Antibody design against a gamma-butyrobetaine hydroxylase-like domain

An arginine on a short helix marks this site, with a phenylalanine about a turn away and proline-containing loops nearby. The target is a gamma-butyrobetaine hydroxylase-like N-terminal domain-containing protein from Chloroflexota, and the binder is an antibody Fv. All structures and binding effects here come from evaluating modelled interfaces, not from measurement.

Target sequence: MTAPRPKEITLDRTRRMLVVGWQDGHLSEYGWRGLRASCPCAECAGGDENMGRPPDPREFFKTDSPGPRNTLNEVGLVGNYALTLTWGDGHHAGIFNWAFLRGLCPCPQCFPSQSSV

Starting Fv: VH: DVQLQESGPSLVKPSQTLSLTCSVTGDSVEDDLWSWIRKFPGNRLEYMGYVANDDVNGYNPSLKSRISITRDTSKNQYYLDLNSVTTEDTATYYCANDDGDYWGQGTLVTVSA VL: DIVLTQSPATLSVTPGNSVSLSCRASQSIKKNLHWYQQKSHESPRLLIKYAKNLESGIPSRFSGSGSGTDFTLSINSVETEDFGMYFCQQRFNYPDTFGGGTKLEIK

Computed backbone of the complex, before any changes:
Amino acid sequence: MTAPRPKEITLDRTRRMLVVGWQDGHLSEYGWRGLRASCPCAECAGGDENMGRPPDPREFFKTDSPGPRNTLNEVGLVGNYALTLTWGDGHHAGIFNWAFLRGLCPCPQCFPSQSSV
Amino acid sequence: DVQLQESGPSLVKPSQTLSLTCSVTGDSVEDDLWSWIRKFPGNRLEYMGYVANDDVNGYNPSLKSRISITRDTSKNQYYLDLNSVTTEDTATYYCANDDGDYWGQGTLVTVSA
Amino acid sequence: DIVLTQSPATLSVTPGNSVSLSCRASQSIKKNLHWYQQKSHESPRLLIKYAKNLESGIPSRFSGSGSGTDFTLSINSVETEDFGMYFCQQRFNYPDTFGGGTKLEIK
């Protein structure tokens, strides 16, 4: 399964979100705290063996905790296949490839465990 | 220290609704995802679902519309309602934070006529 | 749903000896496998996250290994307090699922 590529990437500082418009027309909105909690680098994943851990959208349903650790200052591209994120505490080690980033999308379409009422 | 405690009836009749309460101390119910897990006779564990902030919840598809997990932040509690129970719902019910770090002691609920 | 198959169902051991418990997933779950211990009349206790990461307060005689579909929990020099049930859990694909458990009992 090949994830679609992003078409547009926006840093929304008012809502503390990263917004990704995908080539397939889907829109993903990622809270900054949830992105930081999901960082796939060895340090954040709890060791080298856990780099590239699978995405879990449930991290985006936890309460925001504003502060330097959870403040997203910069988004960079890695070639044409991933993002790097630079945080207010200086952390920047995680590589968020498109499949991983799309797998994090917490919307009801991408994560259908949510109840529909 | 985070502690969870289940409470509710130990005996429920078939076709009724099983209702349980989890009381949380040492953490705010607003700050995590809170789940219910049950253990059937024979040691089979089943993840039932969770409740999170902003009334977000998610349920195991095997339980479909029979299940409801809700919370009351003013009481620091969250709840399980399981409708239309049968004897196959007899199990020990655990509340836990969704990451699995904290569990209640479990409460046995028997569904019997 | 991802099925986790644990073997053996029961493992009898004399304290001081070492054991290995197996968990096999029906499809790759990468390293998203977690191990719990449950003693009689107690709630489950998380031992290991992500196949090998020992939780705080868990004795170092416990270790985990594996990736993909095959996972192992090892206990070096089993102590009397280690007897009970052991469950693996995956959180790779919703809903989360558990293995059927391995009972570790005194020989």

Heavy and light chain residues carry the prefixes H: and L:, numbered sequentially along each chain rather than by an antibody scheme. Unprefixed residues belong to the target. Each mutant is compared with the parent sequence, the best design so far.

At the start, the arginine, R58, forms salt bridges with H:D98 and L:D96. H:L33 lies against R58, F61 and K62, and CDR-H2 also covers F61. The light chain meets the stretch from E49 to D56, while CDR-L3 reaches F111 and S113.

The first mutant combines V to N at position H:56, Y to R at position L:94 and P to H at position L:95. The predicted effect on binding is favorable. H:N56 rests on F61 as the valine did. L:R94 keeps the tyrosine's contact with F111 but not those with R58 and S113, and L:H95 grazes Q114. The Fv shifts, bringing H:P61 onto Q114 and breaking the salt bridge from L:R91 to D56. These mixed changes single out no swap, and all three enter the parent sequence.

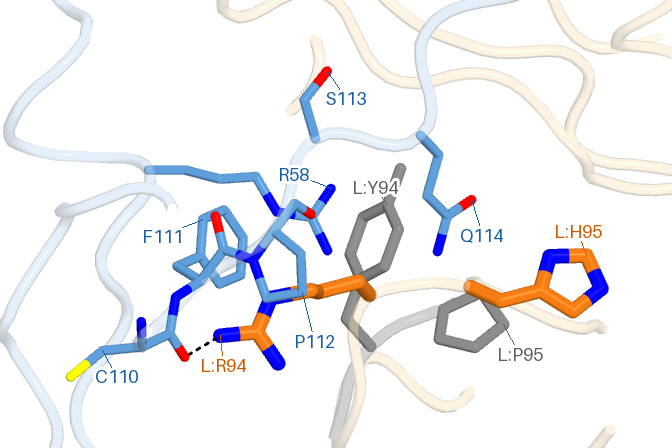
Y to R at L:94 and P to H at L:95 near R58, F111, S113 and Q114, with old side chains gray, new ones orange and target residues blue. Only one of the repeated predictions is pictured each time, with dashes for its possible hydrogen bonds; a bond that most other predictions lack is treated as absent in the text.

Next come A to V at position H:52, D to I at position H:55 and N to K at position L:53. In short, predicted binding is worse. H:V52 sits more fully on F61, L:K53 only brushes A45, G46 and N50, and H:55 has no lasting contact either way. H:P61 leaves Q114, but the contacts offer no clear cause. The parent sequence stays.

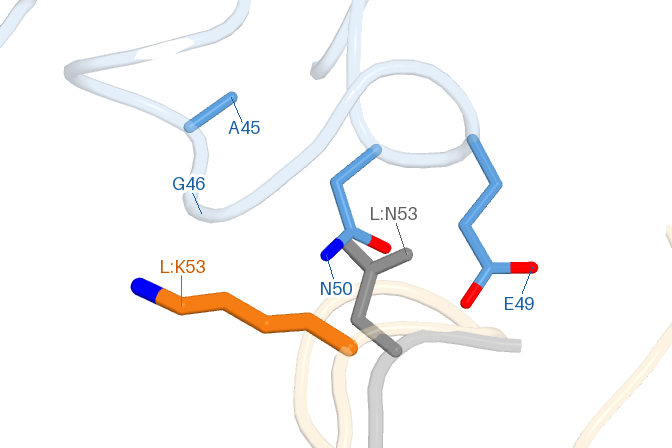
N to K at L:53, with A45, G46, E49 and N50.

Y to H at position H:50, Y to F at position L:50 and R to E at position L:91 are together predicted to reduce affinity sharply. No reliable binding arrangement emerges, so only the old contacts can be read. H:Y50 skims F61, L:Y50 lies on R53 and P54, and L:R91 sits near R58. An acid at L:91 might seem to suit R58, but it may crowd the aspartates already there. The swaps are dropped.

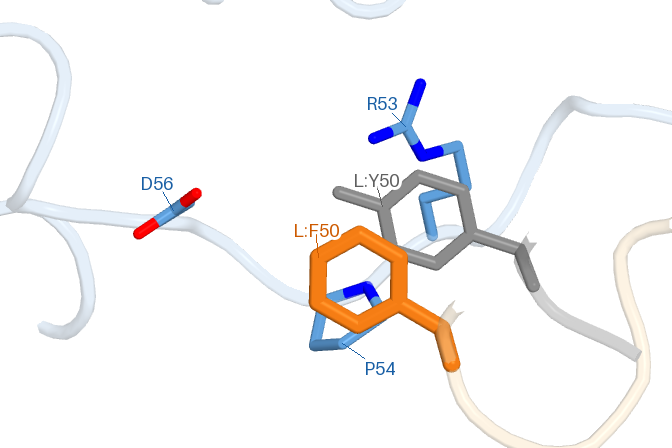
Y to F at L:50, with R53, P54 and D56.

For A to V at position H:52, N to L at position H:56 and Y to Q at position H:59, the computed effect is strongly unfavorable. The complex cannot be modelled with confidence. In the parent sequence, which stays, H:A52 and H:N56 border F61 and H:Y59 has no persistent contact. More hydrophobic bulk could overfill the space around F61, though this is only an inference.

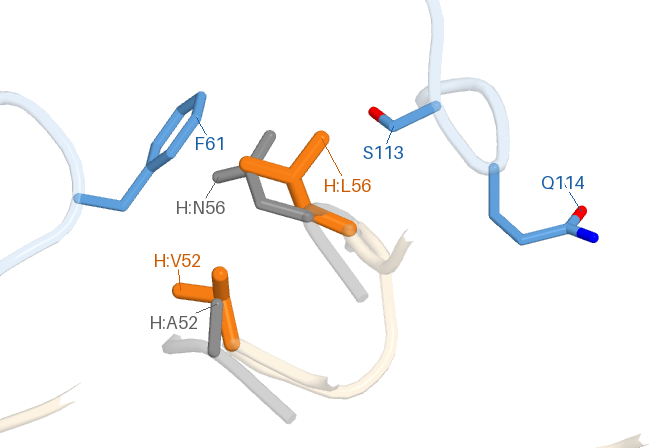
N to L at H:56 and A to V at H:52, with F61, S113 and Q114.

With N to G at position H:57 and Y to L at position L:50, the predicted result is weaker binding. H:G57 gains only glancing contact with P112 through Q114, while L:L50 loses the tyrosine's hold on R53 and P54. The Fv moves, H:D31 picks up T63, and H:D32 loses its salt bridge to K62. A flat ring probably suits R53 and P54 better than a branched chain, although the glycine may contribute. Neither swap is kept.

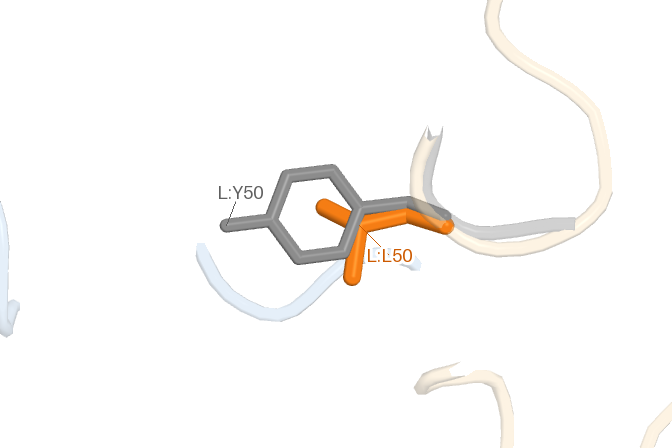
Y to L at L:50, with the old binder laid onto the new pose and no target residue near enough to draw.

D to Q at position H:98, H to L at position L:95 and D to Q at position L:96 are expected to lower affinity greatly. The model finds no dependable placement. L:H95 only skims Q114 in the parent sequence, whereas the aspartates pair with R58, so leaving that arginine without an acidic partner is the likeliest cause. The set is discarded.

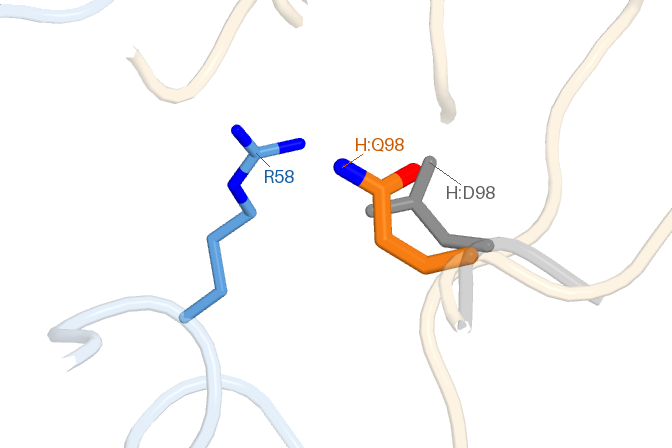
D to Q at H:98 beside R58, with the mutant laid onto the parent's pose.

The predicted effect of D to N at position H:32 is about nil. The salt bridge to K62 fades to a light touch, suggesting that this charge pair adds little, perhaps because H:D99 also serves K62. The aspartate stays.

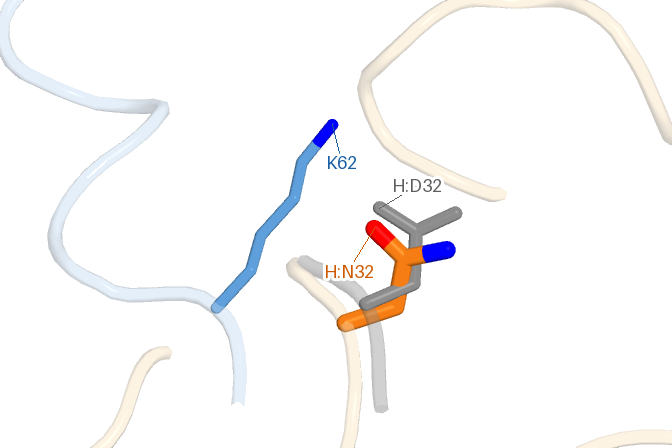
D to N at H:32, with K62.

For N to Y at position L:32, the short version is much better predicted binding. The asparagine hardly reaches P54, but the tyrosine lies against P54 and P55 and hydrogen bonds to the P55 backbone. Proline rings pair well with aromatic faces, and the hydroxyl suits an exposed carbonyl. New hydrogen bonds also link L:Y50 to D56, the L:R91 backbone to R58, and L:R94 to the P106 backbone. As the only swap, L:Y32 earns the credit and joins the parent sequence.

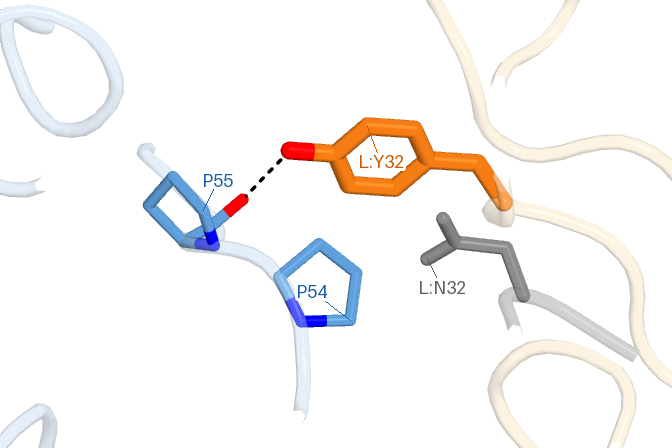
N to Y at L:32, with P54 and P55.

D to Y at position H:31 with Y to W at position L:50 is predicted to enhance affinity. H:Y31 settles against T63, where the aspartate only brushed K62. L:W50 still covers R53 and P54 but gives up the hydrogen bond to D56. Nearby, L:K31 and L:N53 gain hydrogen bonds to the backbones of G52 and N50, respectively. Either larger ring could be responsible, and both are carried forward.

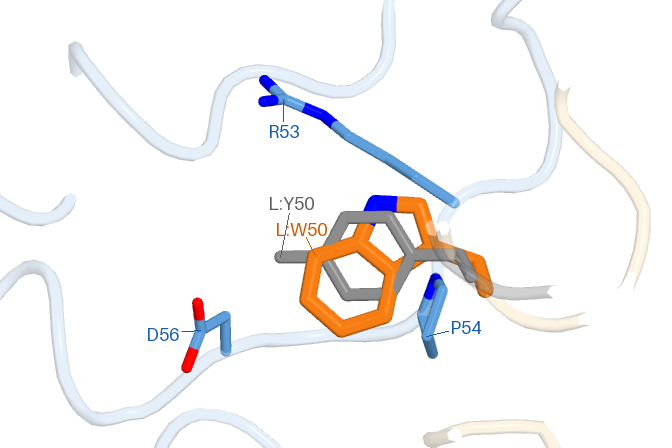
Y to W at L:50, with R53, P54 and D56.

Taken together, D to N at position H:98, W to Y at position L:50 and N to R at position L:93 have a roughly neutral computed effect. H:N98 trades the salt bridge to R58 for a hydrogen bond, apparently tolerable while L:D96 remains. L:Y50 still covers R53 and P54, and L:R93 adds contact with P112, while the backbone bonds to G52 and N50 disappear. Gains and losses may cancel. The parent sequence is unchanged.

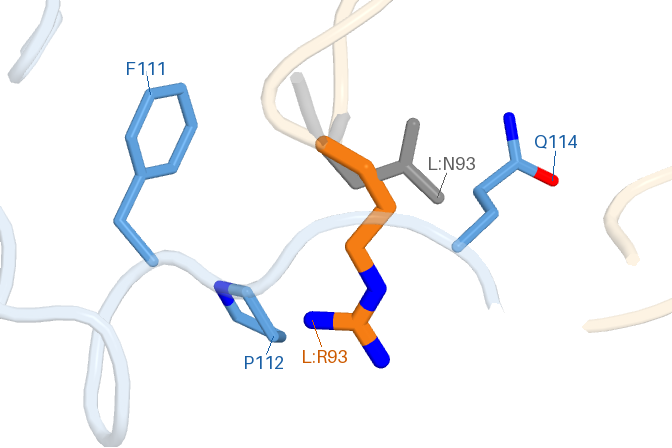
N to R at L:93, with F111, P112 and Q114.

Y to N at position H:31 and W to Y at position L:50 are expected to mean worse binding. H:N31 leaves T63 and just grazes K62, and H:E30 and H:N53 lose their packing on T63 and K62, respectively. L:Y50 regains its bond to D56, but L:K31 lets go of G52. Since L:Y50 also appears in the preceding neutral mutant, suspicion falls more on H:31, without proof. Both swaps are set aside.

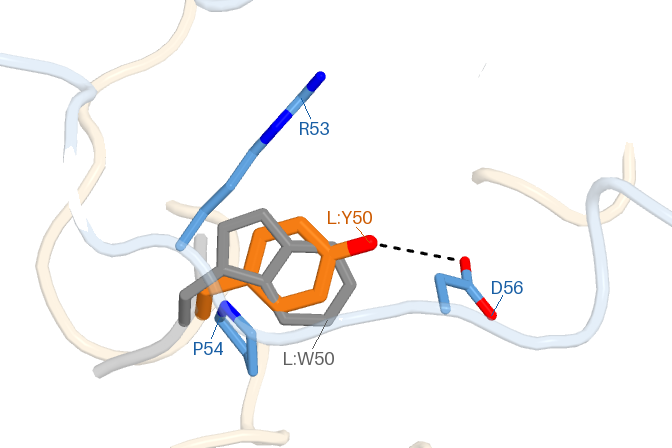
W to Y at L:50, with R53, P54 and D56.

Y to F at position H:31, Y to L at position L:32 and R to T at position L:91 are predicted to weaken binding greatly. H:F31 still lies on T63. L:L32 keeps P54 but loses both packing and hydrogen bonding at P55, and L:T91 no longer reaches R58. The loss at P55 fits the earlier gain from L:Y32, though the other swaps may share the blame. None is kept.

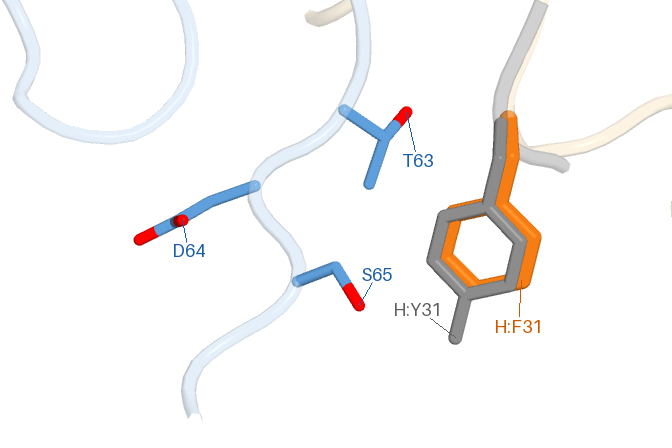
Y to F at H:31, with T63, D64 and S65.

The modelled effect of G to A at position H:58 is essentially null. Neither residue holds a contact with the target, and the hydrogen bond from framework residue H:R71 to T63 lapses at no evident cost. The glycine stays.

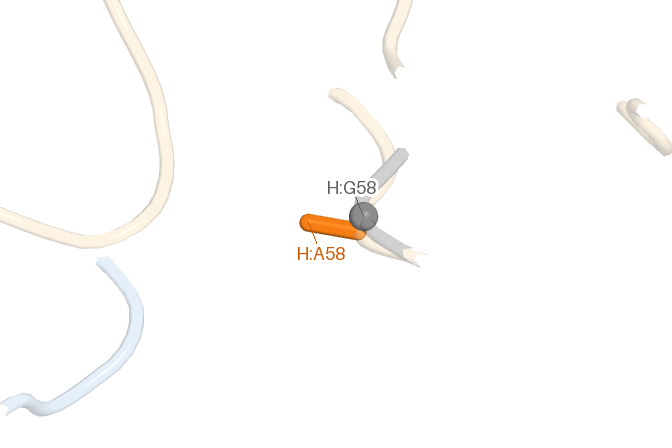
G to A at H:58, with no target residue near enough to draw.

For D to E at position H:32 and N to R at position L:93, the forecast is little change. The longer acid still pairs with K62. L:R93 keeps the backbone bond to R58 and the contact with Q114, and adds P112. A bond made through the backbone can survive a new side chain, which may explain the tolerance. The parent sequence stands.

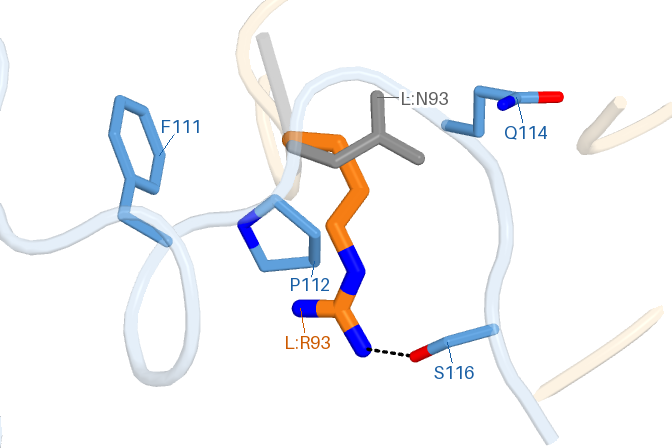
N to R at L:93, with F111, P112, Q114 and S116.

L to A at position H:33, N to Y at position L:93 and D to R at position L:96 are expected to cut affinity severely. No trustworthy complex results. Alanine removes most of the side chain lying on R58, F61 and K62, while L:R96 replaces a partner of R58 with a like charge. Either could be enough, and the part played by L:Y93 is unknown. The swaps are dropped.

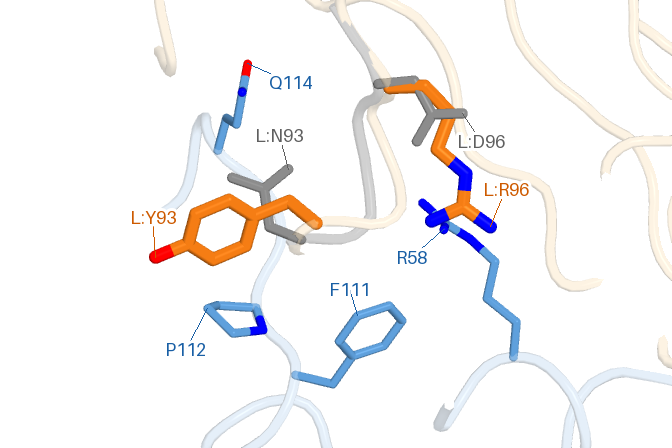
N to Y at L:93 and D to R at L:96 near R58, F111, P112 and Q114, with the mutant laid onto the parent's pose.

The best design overall carries H:Y31, H:N56, L:Y32, L:W50, L:R94 and L:H95. Its interface is modelled with confidence, and it is predicted to bind far better than the starting Fv.

Final Fv: VH: DVQLQESGPSLVKPSQTLSLTCSVTGDSVEYDLWSWIRKFPGNRLEYMGYVANDDNNGYNPSLKSRISITRDTSKNQYYLDLNSVTTEDTATYYCANDDGDYWGQGTLVTVSA VL: DIVLTQSPATLSVTPGNSVSLSCRASQSIKKYLHWYQQKSHESPRLLIKWAKNLESGIPSRFSGSGSGTDFTLSINSVETEDFGMYFCQQRFNRHDTFGGGTKLEIK

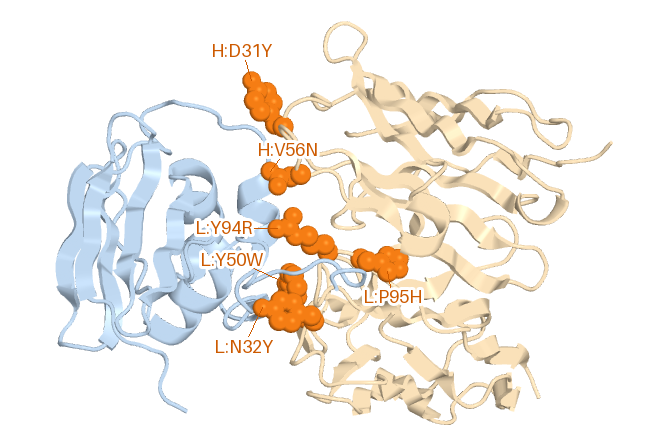
The whole final complex, with the target pale blue, the binder pale orange and side chains that differ from the start as orange spheres.

The predictions favor acidic partners for R58, at L:96 and H:98, although asparagine at H:98 is tolerated in one combination. Their clearest preference is tyrosine at L:32, covering P54 and P55 and bonding to the backbone. They also favor aromatic rings at L:50, over R53 and P54, and at H:31, against T63. The favored design keeps leucine at H:33 across R58, F61 and K62, and a long arginine at L:94 along F111 to S113, though neither is tested alone. H:32, H:58 and L:93 show some freedom.

The changes to avoid, all inferred from combined swaps, are stripping the acids from R58, reversing the charge at L:96, replacing L:R91, shrinking H:L33, crowding F61 with bulkier aliphatic side chains, and exchanging the rings at L:32 or L:50 for leucine.